Scientist: The target is a DinB-like domain-containing protein from unclassified Candidatus Eisenbacteria, possibly just one domain of it.
Target sequence: MEVVSRHVLALPEGFRAREIASFVSQMDDQTRRLTADTRGATVEELGWQPAQGMNTIGMLLAHIAIVEVHWTQFGVLGRAPAPFVESLGIGGDDDGMPLPAEGTPPAALAGKDLAFFDDLLARARRQYKEVATGLAESDLDRVVTRTDRRGRARELDVRWILYHMLEHFAGHYGQILLLRHQYRARQPKA
Starting minibinder: SEEKIKKLIYKKVMEIYKLAEEKGNLTPDEMYEMLKEFVKKHGLSEKLLIKGYRYLMKLLDDDF

Computed backbone of the complex, before any changes:
Amino acid sequence: MEVVSRHVLALPEGFRAREIASFVSQMDDQTRRLTADTRGATVEELGWQPAQGMNTIGMLLAHIAIVEVHWTQFGVLGRAPAPFVESLGIGGDDDGMPLPAEGTPPAALAGKDLAFFDDLLARARRQYKEVATGLAESDLDRVVTRTDRRGRARELDVRWILYHMLEHFAGHYGQILLLRHQYRARQPKA
Amino acid sequence: SEEKIKKLIYKKVMEIYKLAEEKGNLTPDEMYEMLKEFVKKHGLSEKLLIKGYRYLMKLLDDDF
């Protein structure tokens, strides 16, 4: 029998719990699939804004990296995230999100190619993995309290934060695929 | 330096966020006014106020 595809979430070594290793494996699978689905994206496509106030692929890629750092350092560990975001090579607002209704993409992302964004994603994952190696299984049940935009308390456990980084990635991945389709559909045939 | 100034605004944003966490009843407008007063007191630009506010909003928002 011919095997035409293989989807195996192998558990990486170096983590204290299988559930943590499973989150790591899933995060890496998301990046692998996104990288395959963004292959060949040009600087023009990455910076293409469908209409004023709408996000670009480049903005979403930077946003994924920044948010992974925020949830890892601030969400899990309660550390101020700005120094860790700056270690990516961009500022914490350089994804330009949220854009105002007539907003244009941030200058920090102008002219950046796919390799630039792939590097941001890789750096964010490296710090994610570094923190994950320090987590014990019992840490997954630890509840943290965060303040929402309305001043209300939100209780989250570490397990949900790891899940949320995964589902956040996947949601924006879907938006990136839509933008790629829209970009290709508007191009005249060569 | 520009880097030193950015660190100053980000540090103040974390202080405001931690105060909001402790009190449990600070509104977004109150937090923005605290940041605005800090920016004015230190002669910082409106551009830095906007950067600081976007950083604060990311700390407070779970859907970014």
What is the site like?

Colleague: It spans helical residues including H70 and F74, an acidic loop around D93, and a strand around T147. Mutations are always in the binder, and residues numbered above 64 belong to the target. Every structure and outcome here is computed, not measured.

Scientist: The first candidate is M14D, in helix 1, where methionine rests against F74 and A80. What happens?

Colleague: Predicted binding is improved, and M14D is kept. Aspartate only grazes A80 and P81, while binder D62 gains a salt bridge to R149. The local contacts don't explain the gain.

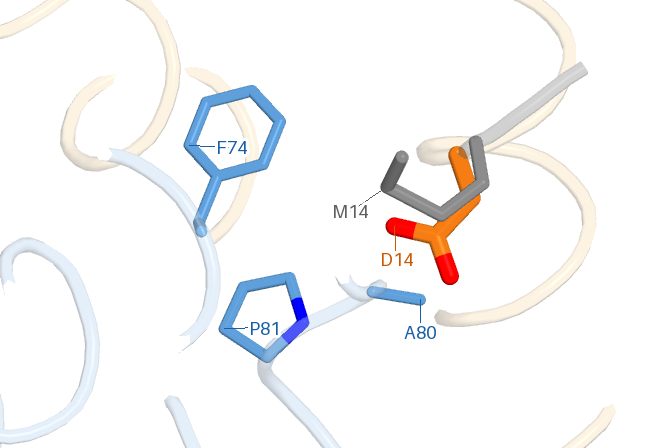
M14D beside F74, A80 and P81, with the old side chain gray, the new one orange and target residues blue. Each close-up shows one of several predicted models, with close polar atoms joined by dashes; the text counts only contacts that most of the models share.

Scientist: What about Y55V, in helix 3? Tyrosine contacts H70, P81 and A82, and hydrogen-bonds to A82's backbone.

Colleague: Predicted affinity falls. Valine touches only G92, probably being too short to replace the ring.

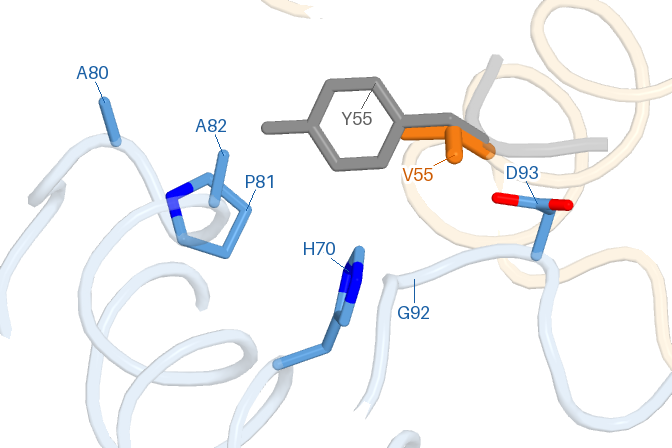
Y55V with H70, P81, A82 and G92.

Scientist: And K58Y/L60F, in the same helix? K58 touches I66 and H70, pairs with D95 and hydrogen-bonds to M97's backbone; L60 lies against T147.

Colleague: Predicted binding is essentially unchanged, so neither is kept. The binder sits differently, and neither new ring holds a consistent contact.

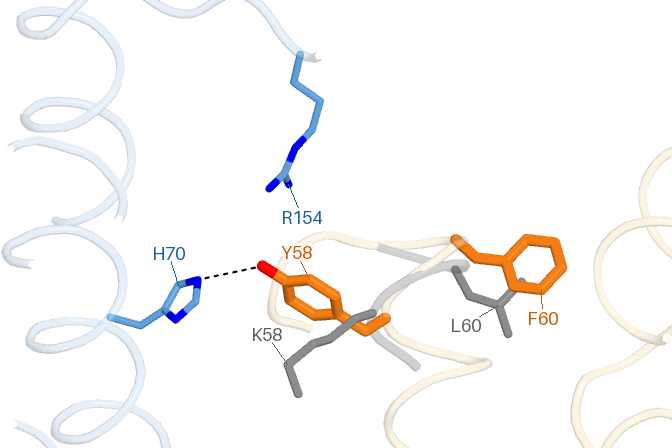
K58Y/L60F near H70 and R154, with the old binder laid onto the new pose.

Scientist: Next is E21S/Y55L. E21, in helix 1, skims T145 and T147; Y55 sits against H70, P81 and A82.

Colleague: Predicted binding is reduced. Serine hydrogen-bonds to T147, but leucine reaches only G92, and binder Y10 loses its hydrogen bonds to G92 and D93. The resemblance to Y55V suggests the ring is missed.

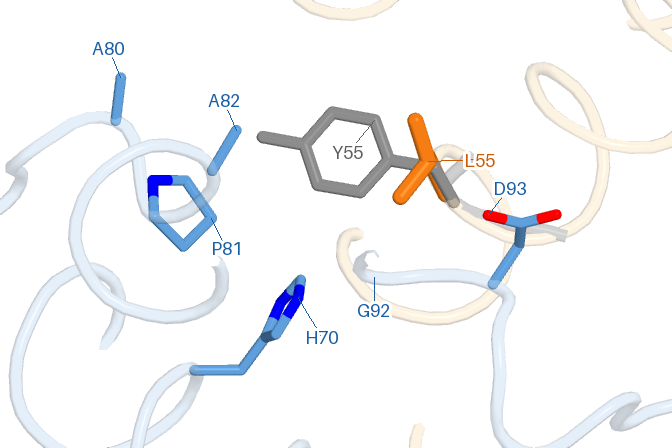
Y55L with H70, P81, A82 and G92.

Scientist: How about E21M/R54K? Alongside E21's faint contacts, this changes an arginine touching D93 and G96 through P98, hydrogen-bonded to G96's backbone.

Colleague: Here predicted affinity falls. Methionine lies along T145 through T147, but lysine finds no lasting partner. Losing arginine's broad, hydrogen-bonding tip may outweigh any gain.

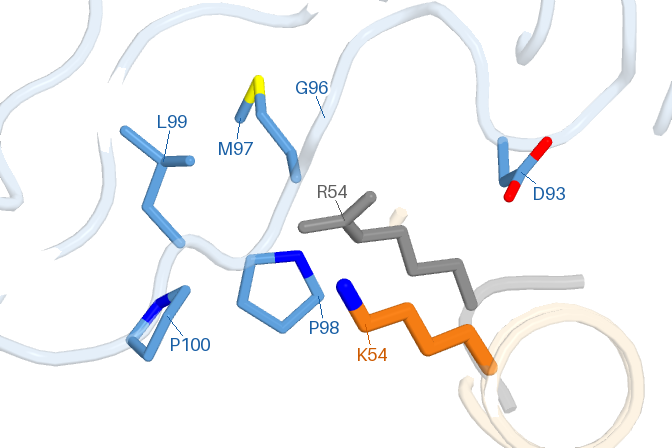
R54K with D93, G96, M97 and P98.

Scientist: Then E21L/L59I? E21 hardly meets the strand, and L59, in helix 3, leans on F74 and P81.

Colleague: Predicted affinity rises sharply, making this the best design so far. The pose shifts: leucine settles against R146 and T147, while isoleucine meets H70 and hydrogen-bonds through its backbone to R146. Nonpolar packing plausibly suits the strand, though neither mutation can take sole credit.

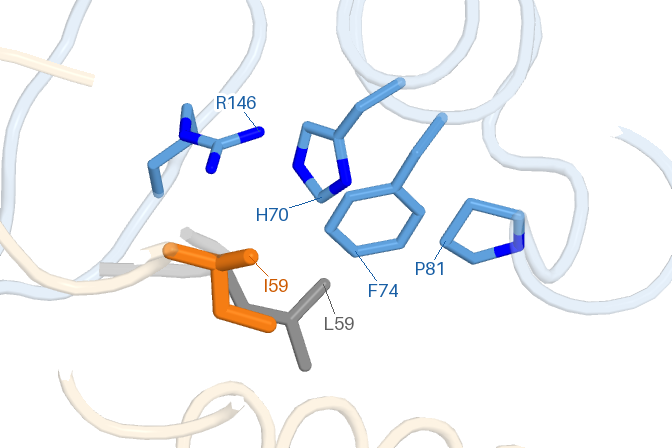
L59I with H70, F74, P81 and R146.

Scientist: What does I59Q do, given that isoleucine's contacts with H70 and R146?

Colleague: Predicted binding is reduced. Glutamine still touches H70, but the R146 hydrogen bond goes, as does binder M57's to R149. The branched side chain may help position the backbone.

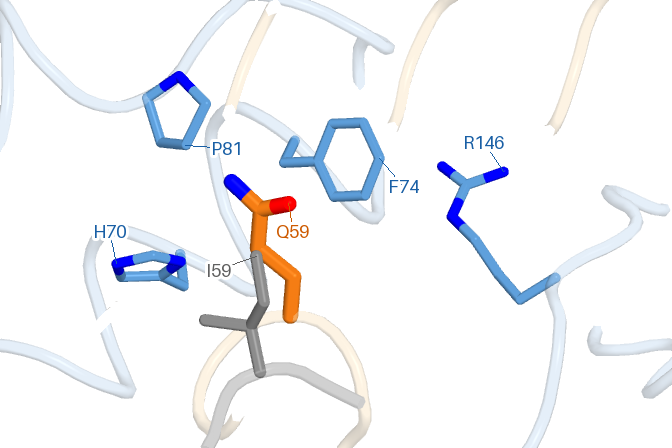
I59Q with H70 and R146.

Scientist: Consider D14E/A20I, both in helix 1. D14 now nestles against A80 through A82, hydrogen-bonding to A82's backbone; A20 brushes T147.

Colleague: Predicted affinity falls steeply. The binder cannot be placed reliably, leaving no contacts to interpret. Either larger side chain might crowd the interface.

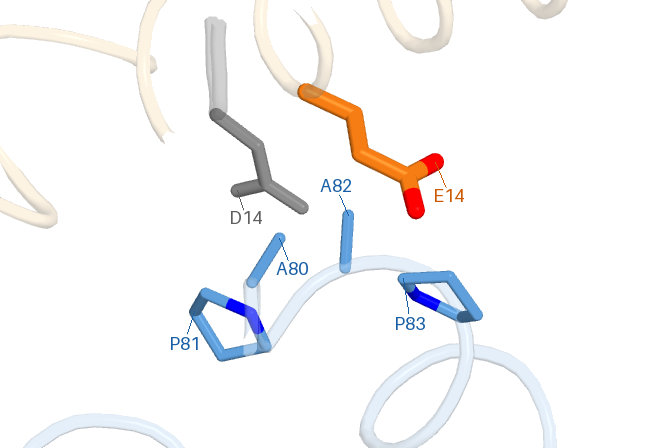
D14E with A80, P81 and A82.

Scientist: And D14M/I59L? That restores the starting residues in place of D14, bonded to A82, and I59, against H70.

Colleague: Predicted binding is greatly reduced. Methionine touches only A80, and leucine returns to F74 and P81. Both hydrogen bonds vanish, suggesting this pair fits the shifted pose poorly.

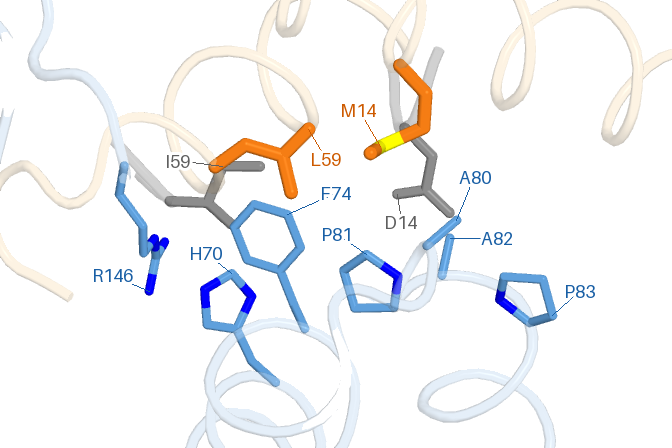
D14M/I59L with H70, F74, A80, P81, A82 and R146.

Scientist: What of K7R/Y10K, in helix 1? K7 touches E86; Y10 covers G91 through D93 and hydrogen-bonds to D93's backbone.

Colleague: There is a large fall in predicted affinity, and no trustworthy pose. Glycines leave backbone exposed for a flat ring, so losing tyrosine may matter, but the mutations aren't separated.

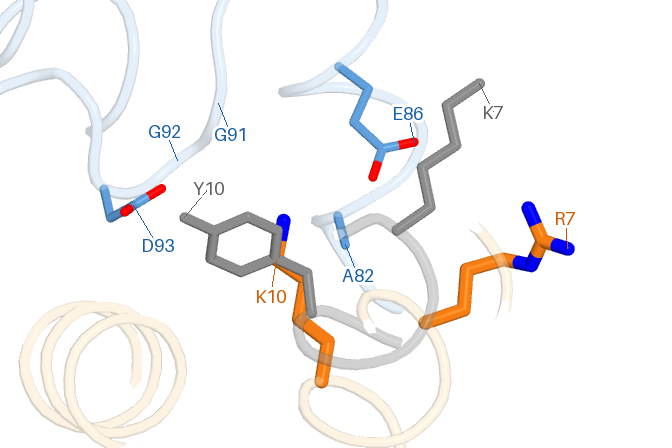
K7R/Y10K with E86, G91, G92 and D93.

Scientist: How does Y55V fare now that tyrosine touches only G92?

Colleague: Predicted binding is strongly reduced. Valine contacts G92 and D93, but binder Y10 loses its D93 hydrogen bond and D14 its packing with A82. The ring may support neighboring binder residues.

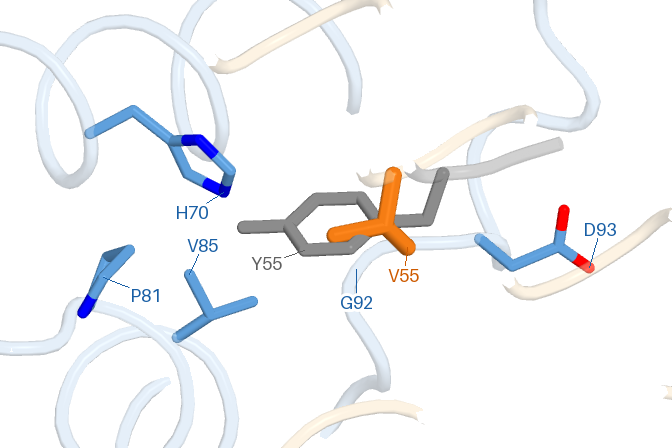
Y55V with H70, P81, G92 and D93.

Scientist: Next, L21Q/L60F. L21 contacts R146 and T147, and L60 runs along T147 through R149.

Colleague: Predicted affinity falls. Both replacements keep those partners, and glutamine adds a hydrogen bond to T147's backbone, though binder F64 loses its packing against W71. The contacts offer no clear explanation.

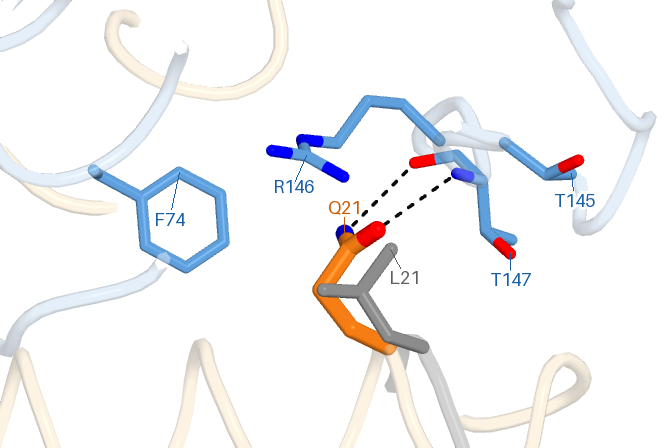
L21Q with T145, R146 and T147.

Scientist: And I5A/K7R? I5, in helix 1, has no regular target partner, while K7 touches E86.

Colleague: Predicted binding is improved, and both join the best design so far. Alanine stays clear of the target; arginine forms a salt bridge with E86. That pairing is the likelier cause, although I5A could contribute indirectly.

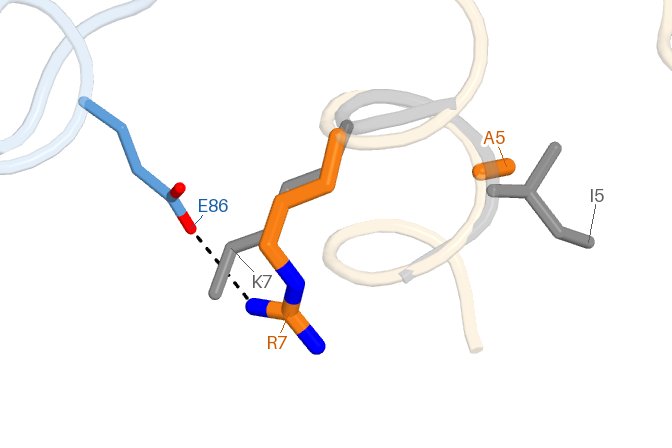
I5A/K7R with E86.

Scientist: What about K18E/K51E? K18, in helix 1, lacks a stable contact; K51, in helix 3, forms salt bridges with D93 and D94.

Colleague: Predicted affinity falls heavily, and the binder's placement becomes uncertain. Glutamate facing the acidic loop would probably be repelled, though K18E may share responsibility.

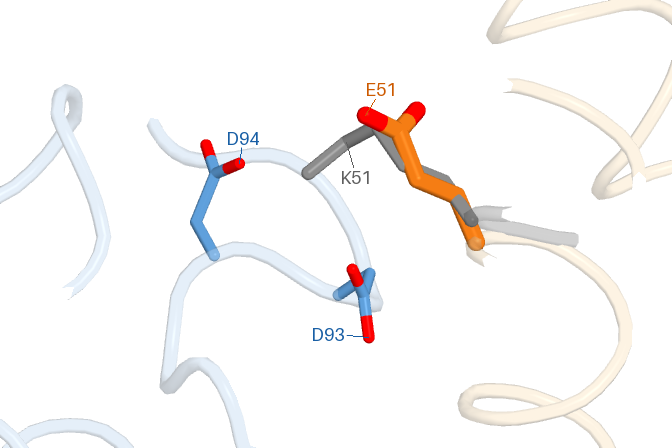
K51E with D93 and D94.

Scientist: Then Y17S/L21S? Y17, in helix 1, contacts F74 and T147, hydrogen-bonding to the latter's backbone; L21 now spans T145 through T147.

Colleague: Predicted binding is much reduced. Both serines make only glancing contact, and Y17's hydrogen bond disappears. They seem too small to cover this surface.

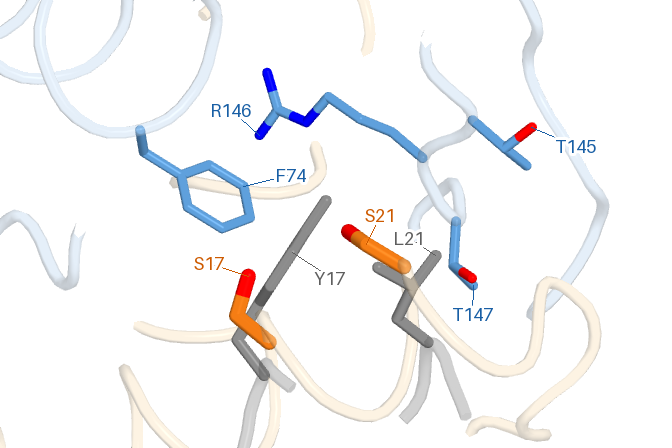
Y17S/L21S with F74, T145, R146 and T147.

Scientist: How about M57Q/F64Y? M57, in helix 3, lies against R149 with a backbone hydrogen bond. Terminal F64 touches V67, H70 and W71, its backbone bonding to W71 and H164.

Colleague: Predicted affinity falls a long way. Glutamine scarcely reaches R149. Tyrosine keeps the backbone bonds but trades packing on W71 for the target's H63. Added polarity may be unwelcome at either spot.

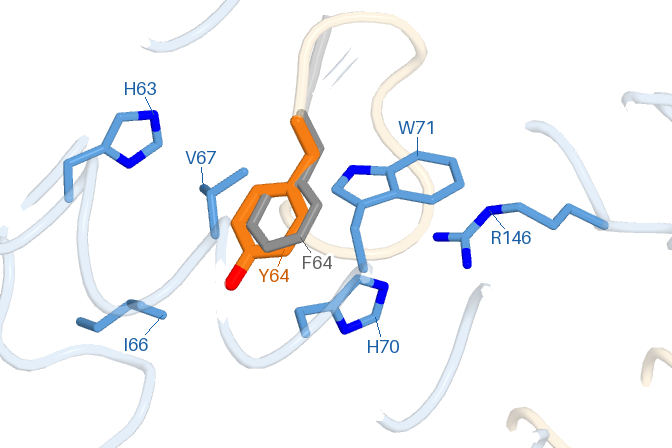
F64Y with the target's H63, V67, H70 and W71.

Scientist: And Y17F/L26M? Y17 touches F74 and bonds to T147; L26, in a loop, brushes R149.

Colleague: Predicted binding is markedly reduced. Phenylalanine contacts H70, F74 and R146 but loses the T147 hydrogen bond, while methionine grazes G151. The missing hydroxyl is the likelier cause, though not isolated.

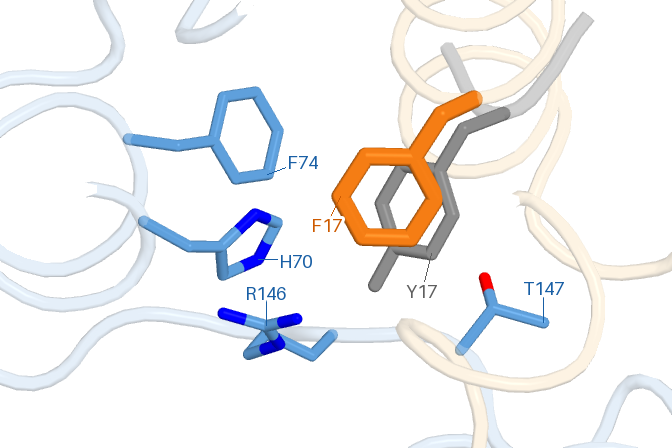
Y17F with H70, F74, R146 and T147.

Scientist: What happens with D14Y/D62G? D14 bonds to A82, and D62, in the tail, pairs with R154.

Colleague: Predicted affinity falls substantially. Tyrosine spreads over F74 and G78 through P81, hydrogen-bonding to G78's backbone instead, while glycine cannot form the salt bridge. The broader contact apparently fails to compensate.

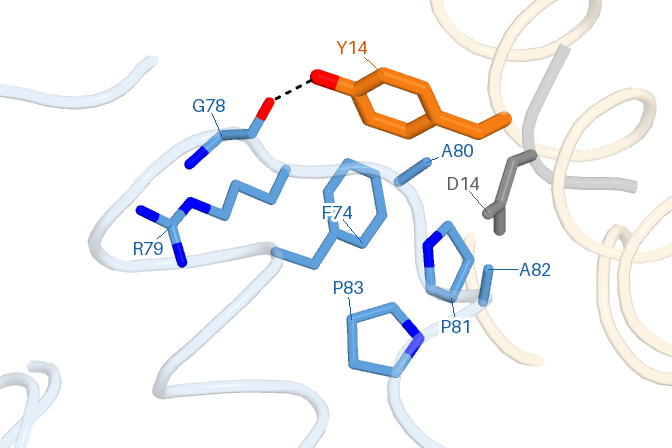
D14Y with F74, G78, A80, P81 and A82.

Scientist: Which design is best overall?

Colleague: The one carrying I5A/K7R/M14D/E21L/L59I. Its predicted binding is greatly improved over the start, and its interface is confidently modelled.
Final sequence: SEEKAKRLIYKKVDEIYKLALEKGNLTPDEMYEMLKEFVKKHGLSEKLLIKGYRYLMKILDDDF

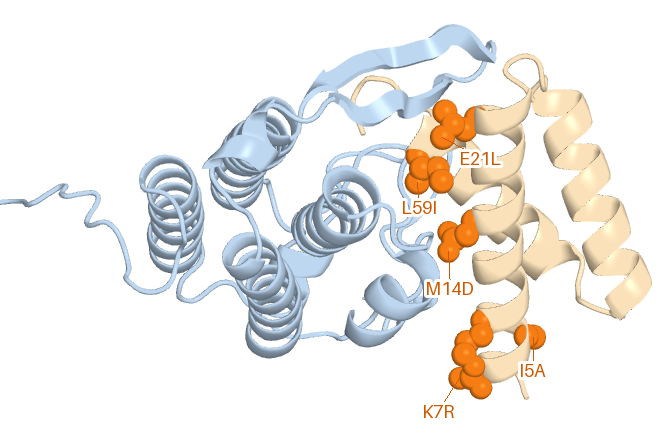
The final complex, target pale blue and binder pale orange, with side chains that differ from the start as orange spheres.

Scientist: So what does this target want from a binder?

Colleague: The predictions favor complementary charges: binder R7 against E86, K51, R54 and K58 along the acidic loop, and D62 against R154. They favor tyrosines at 10, 17 and 55, with Y10 and Y17 hydrogen-bonding to target backbone, and a short aspartate at 14 beside A82. Nonpolar side chains suit the rest: L21, M57 and L60 along T145 through R149, I59 against H70, and F64 against V67, H70 and W71.

They disfavor valine at 55 and glutamine at 59, each seen alone. Evidence from paired mutations also argues against a negative charge at 51, a larger residue at 14, losing Y17's hydroxyl, and making the nonpolar contacts polar.